The target is a HEPN domain-containing protein from unclassified Euryarchaeota.

Target sequence: MARRKSSLAASEEWFRKARRNLRVANANLDAGFVDVAAFYAQQAAEFALKALQIHRTGQFGRIHDLTRLSRELSAPPRILKLAALVTPAYVAARYPDAGGKITRRLAESMMEAARRIVRWVRRQMV

Starting antibody Fv, each chain numbered sequentially: VH: EVQLVESGGGLVQPGKSLKLSCEASGFTSSDKGMHWVRQAPGRGLESVAYINPTGNVKKYADAVKGRFTVSRDNAKNLLFLQMNILKSEDTAMYYCARHTDNGEYWGQGTMVTVSS VL: DIQMTQSPSSLPASLGDRVTINCQASQDIDDFVNWYQQKPGKAPKLLIYYDDELADGVPSRFSGSGSGRDSSFTISSLESEDIGSYYCQQDDFSLWTFGPGTKLEIK

Predicted structure:
Amino acid sequence: MARRKSSLAASEEWFRKARRNLRVANANLDAGFVDVAAFYAQQAAEFALKALQIHRTGQFGRIHDLTRLSRELSAPPRILKLAALVTPAYVAARYPDAGGKITRRLAESMMEAARRIVRWVRRQMV
Amino acid sequence: EVQLVESGGGLVQPGKSLKLSCEASGFTSSDKGMHWVRQAPGRGLESVAYINPTGNVKKYADAVKGRFTVSRDNAKNLLFLQMNILKSEDTAMYYCARHTDNGEYWGQGTMVTVSS
Amino acid sequence: DIQMTQSPSSLPASLGDRVTINCQASQDIDDFVNWYQQKPGKAPKLLIYYDDELADGVPSRFSGSGSGRDSSFTISSLESEDIGSYYCQQDDFSLWTFGPGTKLEIK
């Protein structure tokens, strides 16, 4: 990476995407689409973590395992636990028969976890 | 021990200038934005200025735009507020502040009194 | 810029009471609202950040909730040490904006 100025703009763009995905997740939860809500919660957490990765290193990977990504970003144990909770939603939402059933209660927990991860990332970036 | 300590306050006449300093100790302040917040006697909290970690983004309250300048010296862990063309309504306790992961540090403040 | 309003401006309460203070932003700021306690002659102290995160060392009787434009702050059982002024603050923009404050008094 040649300079951090373009990395800062990219980092901020990914964080805005994270915030938007969290709003989309919340709207789908309110409408009763719990599996869609869980998917967008996972995407929000992933986009936030990638924003922090870009903020610190100028680069990002294509990892959907949020626990591994969070560990590489030196996230505290609380955030690692939340990342582990949200990670399965990516697979479950894409493969109806493979991921098991996403209940409203589980989707709510995943949404909460994603919200906490987004907050943690913002605090690292400011 | 982590501390923020403001200095440079005092009694000055309207129209004069004053420069406040905030010294950070016990941590490196360069990775976070810094804030100046003031409180007039008996009044609420009012944000004055913000400066980002690198110092290239600065924001000011409307009441102080064009008169106050925030700056920082990251090598010395210092934050500054240059206050020009002081008015009586600038009389306040001035605090510096910054975030931590799960909290904030605030100084104890330095008093600026603008009176003839 | 974002304006913050806060109600009530003054709140007499008795020890052991459940106390609630409300805050409204002039625009949607998601959950980036903080709550401060300030005792006379002291610097403000952060109690709650990002709507409902408890700051380090703050007792669990303090809590926050809400999102978007509307937030509230609650003390579940008022103690004598809780007397002081309370401020909400938007933390979405880099230049902070504070609410006008709520003075909490023992009646």
């Amino acid at each position: 990476m040649a300079r951090r100025k373009s990395s800062l703009a990219a980092s901020e763009e990914w964080f805005r995407k994270a915030r938007r995905n969290l709003r989309v997740a919340n709207a789908n939860l309110d409408a009763g689409f719990v599996d869609v809500a869980a998917f967008y919660a996972q995407q929000a957490a992933e986009f936030a973590l990638k924003a922090l990765q870009i903020h610190r290193t100028g680069q990002f990977g294509r990892i959907h395992d949020l626990t591994r990504l969070s560990r590489e970003l030196s996230a505290p144990p609380r955030i690692l636990k939340l990342a582990a909770l949200v990670t399965p939603a990516y697979v479950a939402a894409r493969y109806p028969d493979a991921g098991g059933k996403i209940t409203r209660r589980l989707a709510e927990s995943m949404m909460e976890a994603a919200r906490r991860i987004v907050r943690w990332v913002r605090r690292q970036m400011v | 021990e982590v501390q923020l300590v403001e200095s440079g306050g005092g009694l000055v006449q309207p129209g004069k200038s004053l420069k406040l300093s905030c010294e950070a100790s016990g941590f490196t302040s360069s990775d976070k934005g810094m804030h100046w917040v003031r409180q007039a006697p008996g009044r609420g909290l009012e944000s004055v200025a913000y400066i980002n970690p690198t110092g290239n983004v600065k924001k000011y309250a409307d009441a102080v735009k064009g008169r106050f300048t925030v700056s920082r010296d990251n090598a010395k862990n210092l934050l500054f507020l240059q206050m020009n063309i002081l008015k009586s309504e600038d009389t306040a306790m001035y605090y510096c502040a910054r975030h931590t992961d799960n909290g904030e540090y605030w100084g104890q403040g330095t008093m600026v009194t603008v009176s003839s | 810029d974002i304006q913050m309003t806060q109600s009530p401006s003054s709140l007499p309460a008795s020890l052991g009471d459940r106390v609630t203070i409300n805050c409204q932003a002039s625009q949607d700021i998601d959950d980036f609202v903080n709550w401060y306690q300030q005792k006379p002659g002291k610097a403000p102290k952060l109690l709650i950040y990002y709507d409902d995160e408890l700051a380090d060392g703050v007792p669990s009787r303090f809590s926050g909730s809400g999102s978007g434009r509307d937030s509230s702050f609650t003390i579940s059982s008022l103690e004598s040490e809780d007397i002081g002024s309370y401020y909400c603050q938007q933390d979405d923009f880099s230049l902070w904006t504070f609410g006008p404050g709520t003075k909490l008094e023992i009646k």

All structures and binding outcomes here are computational estimates, and none has been measured.

What happens when VH K32Q, VH G103R and VL F32L are made together?

Result: A large predicted loss. In the starting design, VH Lys32 and the backbone of VH Gly103 hydrogen-bond to target Arg123, while VL Phe32 rests against target Arg19 and Arg122. The variant cannot be placed reliably. An arginine at VH 103 might repel the arginine-rich surface, but any of the edits could be responsible.

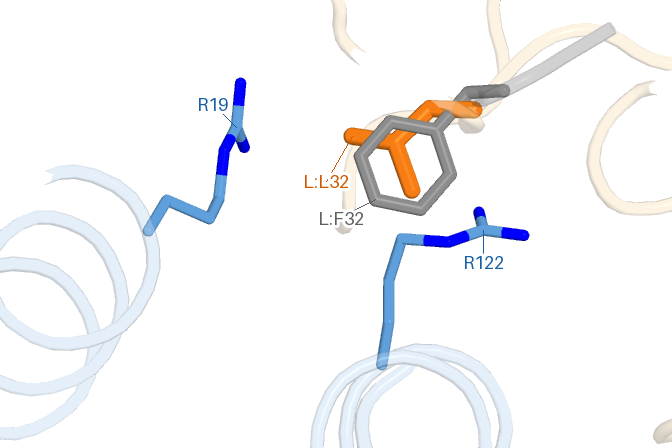
VL F32L beside target Arg19 and Arg122, with the old side chain gray, the new one orange and target residues blue. The close-ups each come from a single predicted structure, whose polar contacts are dashed; the text goes by what most predictions agree on, which may be fewer bonds.

How do VL D31Y, Y50F and D91E fare?

Result: They are predicted to be deleterious. VL Asp31 forms salt bridges with target Arg115 and Arg119, which tyrosine cannot reproduce. VL Tyr50 lies against target Arg119, Arg122 and Arg123, and the backbone of VL Asp91 bonds to Arg122. Lost charge pairing is a possible cause, though the new binding mode is uncertain.

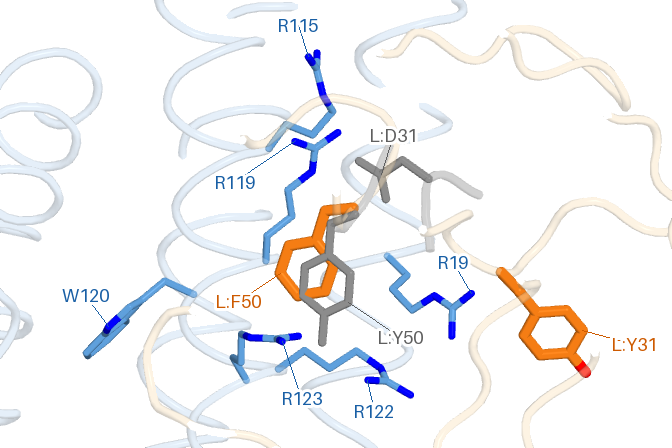
VL Y50F and D31Y laid onto the earlier pose, near target Arg19, Arg115, Arg119, Arg122 and Arg123.

What does VL F32W, in CDR-L1, do on its own?

Result: The predicted loss is large. Aromatic rings suit the flat, charged ends of arginines, and VL Phe32 touches target Arg19 and Arg122. Tryptophan is also aromatic, yet no dependable complex emerges. Its larger ring may not fit this arrangement of the loop.

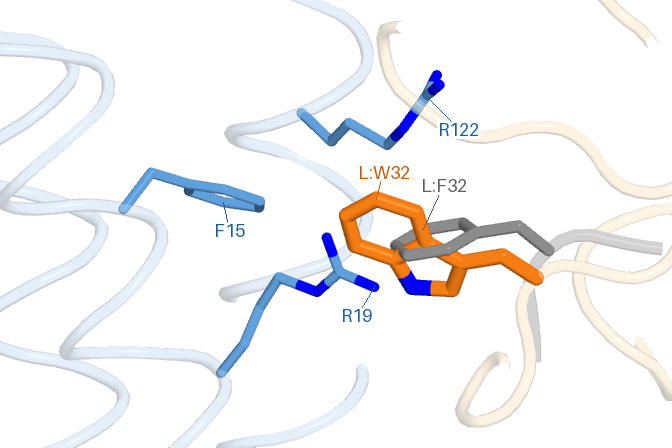
VL F32W with target Phe15, Arg19 and Arg122.

What about VH N52S with VL D31G and D92S?

Result: This design brings a predicted loss. VH Asn52 has no consistent contact, but the VL edits remove salt bridges from Asp31 to target Arg115 and Arg119, and from Asp92 to target Arg19. The starting pose may depend on these charges, as the variant has no well-defined placement.

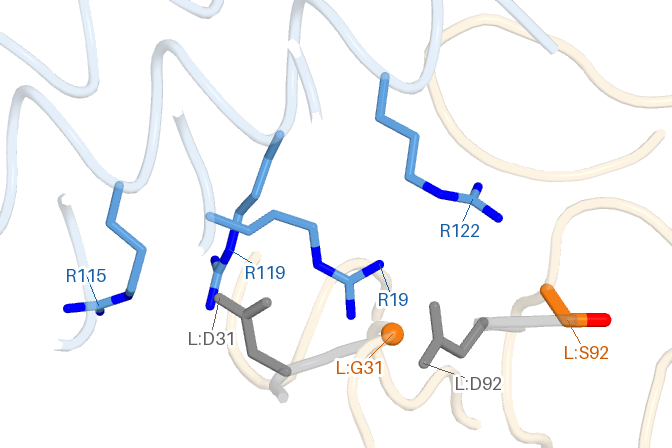
VL D31G and D92S laid onto the earlier pose, with target Arg19, Arg115, Arg119 and Arg122.

Where do VL E53D and D92N lead?

Result: To a large predicted loss. VL Glu53 pairs with target Arg116 and Arg119, and aspartate has the same charge but less reach. Asparagine at VL 92 gives up the charge facing target Arg19. Either could matter, and the model is too uncertain to separate them.

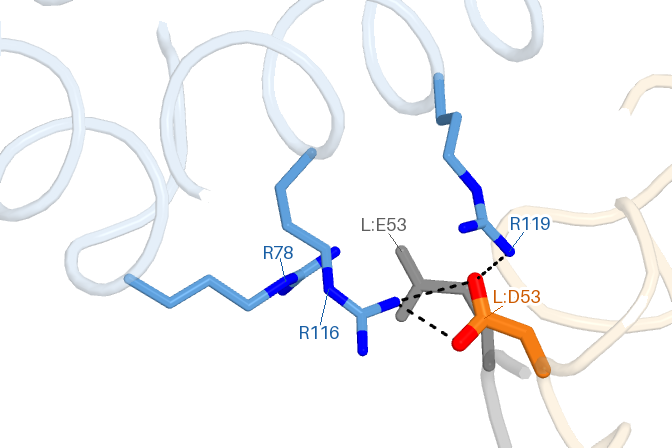
VL E53D with target Arg78, Arg116 and Arg119.

How does VL F32L behave alone?

Result: It is predicted to be deleterious. Leucine stays hydrophobic but lacks the flat ring that meets target Arg19 and Arg122, and the pose becomes unreliable. Hydrophobicity alone seems insufficient here.

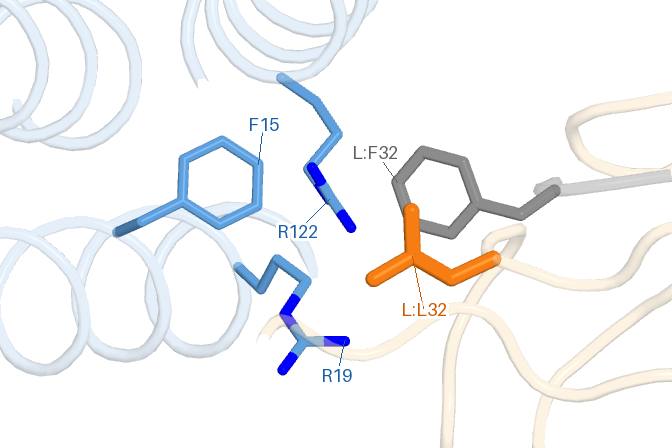
VL F32L with target Phe15, Arg19 and Arg122.

What follows from VH D101N with VL D28N and Y50H?

Result: The combination is predicted to be neutral. VL His50 retains the backbone hydrogen bond to target Arg119 and contact with Arg119 and Arg123, but lets go of Arg122. VH Asn101 only grazes target Trp120, Arg123 and Gln124, whereas the backbone of VH Asp101 bonded to Arg123. VL 28 has no consistent contact either way, and VL Asp52 and Glu53 lose their bridges to target Arg116. These lost contacts appear dispensable, and the starting design remains the incumbent.

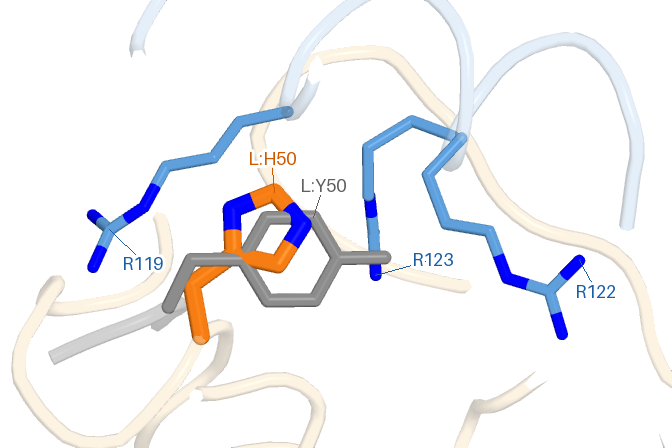
VL Y50H with target Arg119, Arg122 and Arg123.

What is the effect of VL D30E and D51Q?

Result: The pair is predicted to be strongly deleterious. VL Asp30 bridges target Arg19 and Arg23, while VL Asp51 just brushes target Arg119. One edit lengthens an acid and the other removes a charge. With no trustworthy structure for the variant, the contacts leave the size of the loss unexplained.

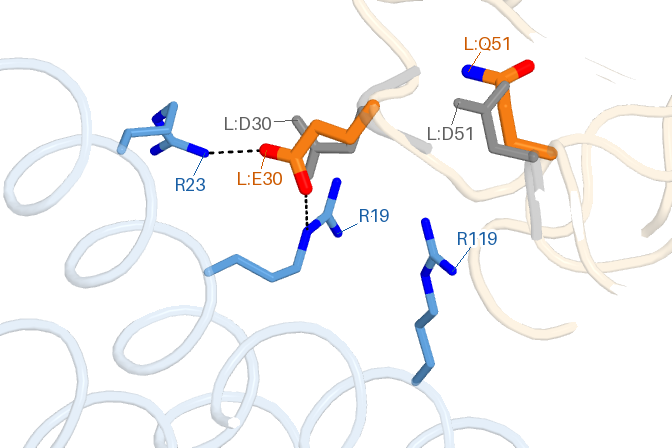
VL D30E and D51Q with target Arg19, Arg23 and Arg119.

What does VH T100V do in CDR-H3?

Result: It gives a large predicted loss. VH Thr100 bonds to target Arg123 through its backbone, which valine could also do, so the contact does not explain why the pose becomes uncertain. Valine is similar in shape but lacks the hydroxyl, which may help hold the loop in position.

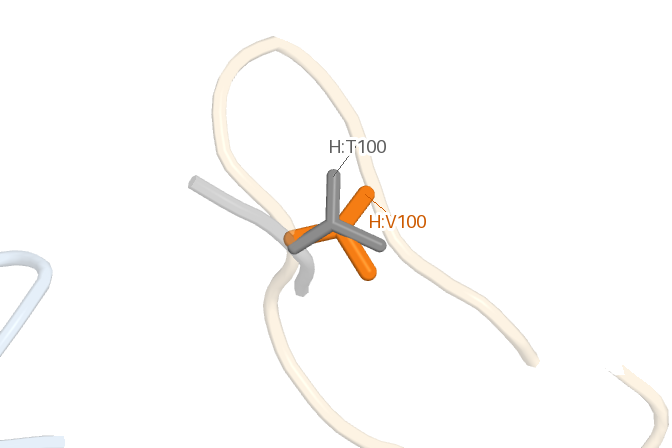
VH T100V, with no target residue close enough to be drawn.

And VH T100I and D101Y together with VL F32L?

Result: A large loss is again predicted, with no reliable placement. The VH edits put bulkier side chains on two residues whose backbones bond to target Arg123. VL F32L removes the ring beside target Arg19 and Arg122 and is unfavorable alone, so the VH edits' share is unclear.

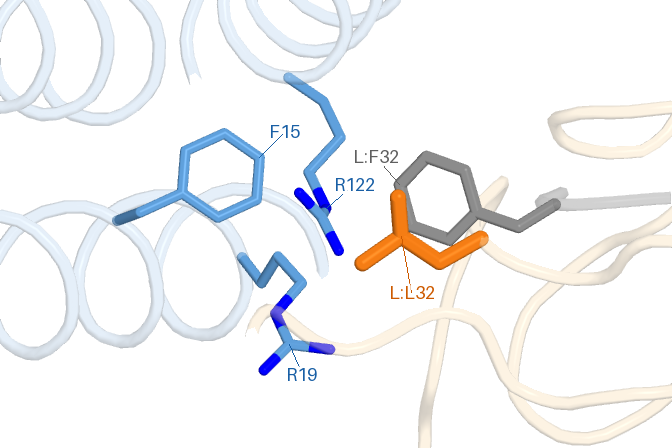
The VL F32L edit near target Phe15, Arg19 and Arg122.

How do VH H99E and T100R with VL E53G compare with the incumbent?

Result: They produce a large predicted loss. VH His99 hydrogen-bonds to target Arg123 and touches Val126, and VL Glu53 bridges target Arg116 and Arg119. The edits replace that ring, remove that acid and once more drop the hydroxyl at VH 100. No credible pose remains to show which matters most.

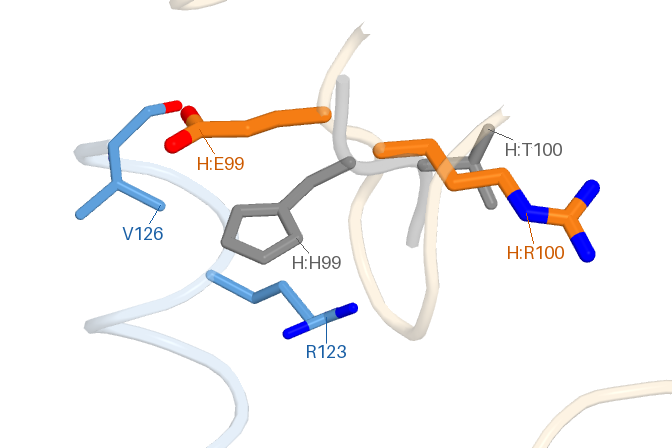
VH H99E and T100R laid onto the earlier pose, with target Arg123 and Val126.

What comes of VL I29D in CDR-L1 and VL Y49R in the framework?

Result: A large predicted gain, and this design becomes the incumbent. The pose shifts. VL Ile29 had no consistent contact, and Asp29 only skims target Arg16. VL Arg49 replaces a ring lying against target Arg123 with a like charge, which would ordinarily be unfavorable.

Neither local contact explains the gain, so the rearrangement is the likelier source. VL Asp28 now bridges target Arg23, and VL Asp30 gains contact with Arg20 and a backbone hydrogen bond to Arg19. The bridges from VL Asp30 to Arg19 and VL Asp31 to Arg115 disappear, as does the packing of VH His99 against Arg123. Both edits carry forward, and neither can be credited alone.

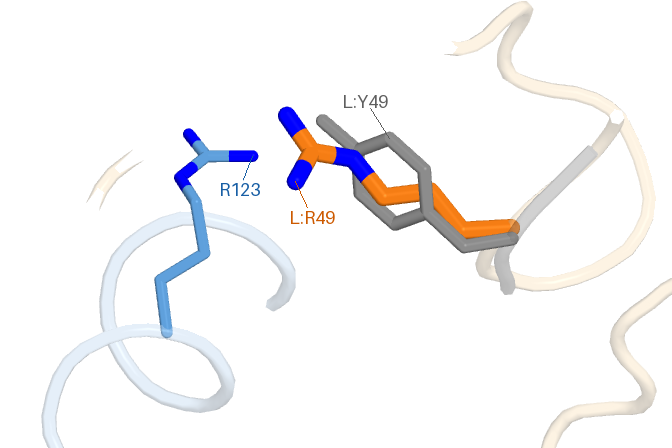
VL Y49R beside target Arg123, with the old binder laid onto the new pose.

What does VL F32W do in this background?

Result: It is predicted to be beneficial and joins the incumbent. In the shifted pose, VL Phe32 touches target Phe15, Arg19, Arg119 and Arg122. Tryptophan keeps these and reaches Val118. Nearby, VL Asp30 settles against target Arg23, and VL Asp31 exchanges a backbone bond to Arg19 for a salt bridge. VL Asp51 and Asp92 lose bridges to Arg19 and Arg16, respectively.

The same edit gives a large predicted loss in the starting design. The shift has probably created room for the broader ring, so an edit's value depends on its surroundings.

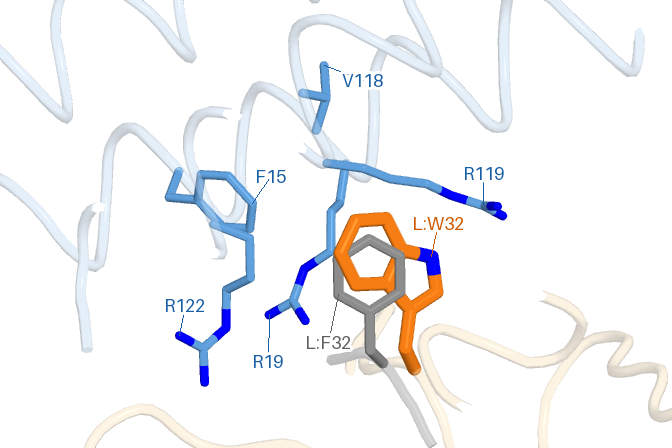
VL F32W with target Phe15, Arg19, Val118, Arg119 and Arg122.

What happens with VL Y50K, D91E and D92H?

Result: The prediction is a large loss, and the incumbent stays. Lysine replaces the VL Tyr50 ring with a positive charge amid target Arg119, Arg122 and Arg123. VL Asp91, now bridging Arg122, is lengthened, and VL Asp92, whose backbone bonds to Arg122, loses its charge. Repulsion is plausible, but the uncertain pose cannot confirm it.

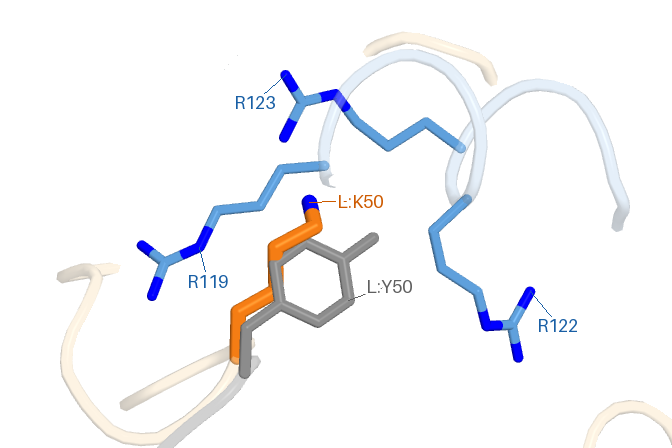
VL Y50K laid onto the earlier pose, with target Arg119, Arg122 and Arg123.

How do VL D30Y, D31N and D92Q fare?

Result: There is a predicted gain, and all three carry forward. VL Tyr30 gives up salt bridges to target Arg20 and Arg23 but lies against both and Arg16, keeping the backbone bond to Arg19. VL Asn31 replaces bridges to Arg16 and Arg19 with a hydrogen bond to Arg19, and VL Gln92 preserves the backbone bond to Arg122. Although no edit is isolated, the design suggests that packing and neutral hydrogen bonds can replace some charge pairs in this pose.

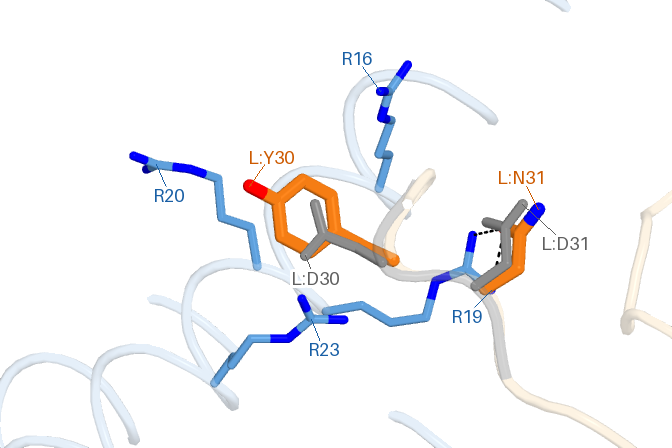
VL D30Y and D31N with target Arg16, Arg19, Arg20 and Arg23.

The best design overall carries VL I29D, D30Y, D31N, F32W, Y49R and D92Q, with a confidently modelled interface and a large predicted gain over the start.

Its sequence: VH: EVQLVESGGGLVQPGKSLKLSCEASGFTSSDKGMHWVRQAPGRGLESVAYINPTGNVKKYADAVKGRFTVSRDNAKNLLFLQMNILKSEDTAMYYCARHTDNGEYWGQGTMVTVSS VL: DIQMTQSPSSLPASLGDRVTINCQASQDDYNWVNWYQQKPGKAPKLLIRYDDELADGVPSRFSGSGSGRDSSFTISSLESEDIGSYYCQQDQFSLWTFGPGTKLEIK

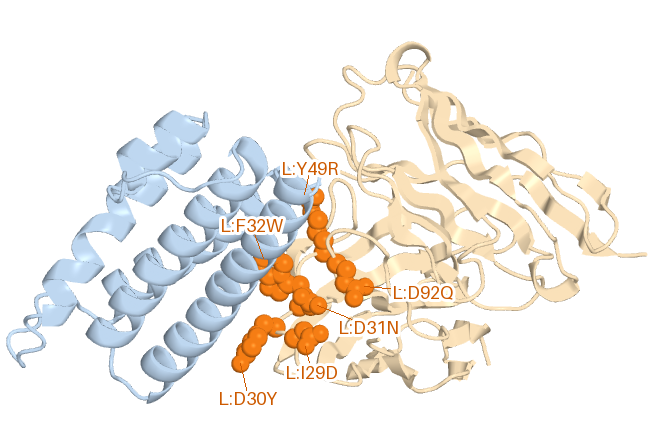
The whole final complex, with the target pale blue, the binder pale orange and side chains that differ from the start as orange spheres.

For this target's arginine-rich helices, the predictions favor aromatic rings supported by acids, mostly from VL. Trp32 covers target Phe15, Arg19, Val118, Arg119 and Arg122, Tyr30 meets Arg16, Arg20 and Arg23, and Tyr50 meets Arg119, Arg122 and Arg123. VL Phe93 adds contact with target Glu12, Phe15, Arg122 and Met125. Among the VL acids, Asp28 pairs with Arg23, Asp29 with Arg16, Asp52 with Arg115 and Arg119, Glu53 with Arg119 and Arg123, and Asp91 with Arg122. Neutral amides suffice at VL 31 and 92 in this pose. VH contributes contacts from Lys32 and His99 to target Val126, and from Val57 to Leu8.

The predictions favor keeping VH Thr100, avoiding leucine at VL 32, and using tryptophan there only in the shifted pose, which arrives with VL Asp29 and Arg49 together. Less certainly, since they appear only in combinations, they disfavor lysine at VL 50, glutamate at VL 91 and shortening or removing the acid at VL 53.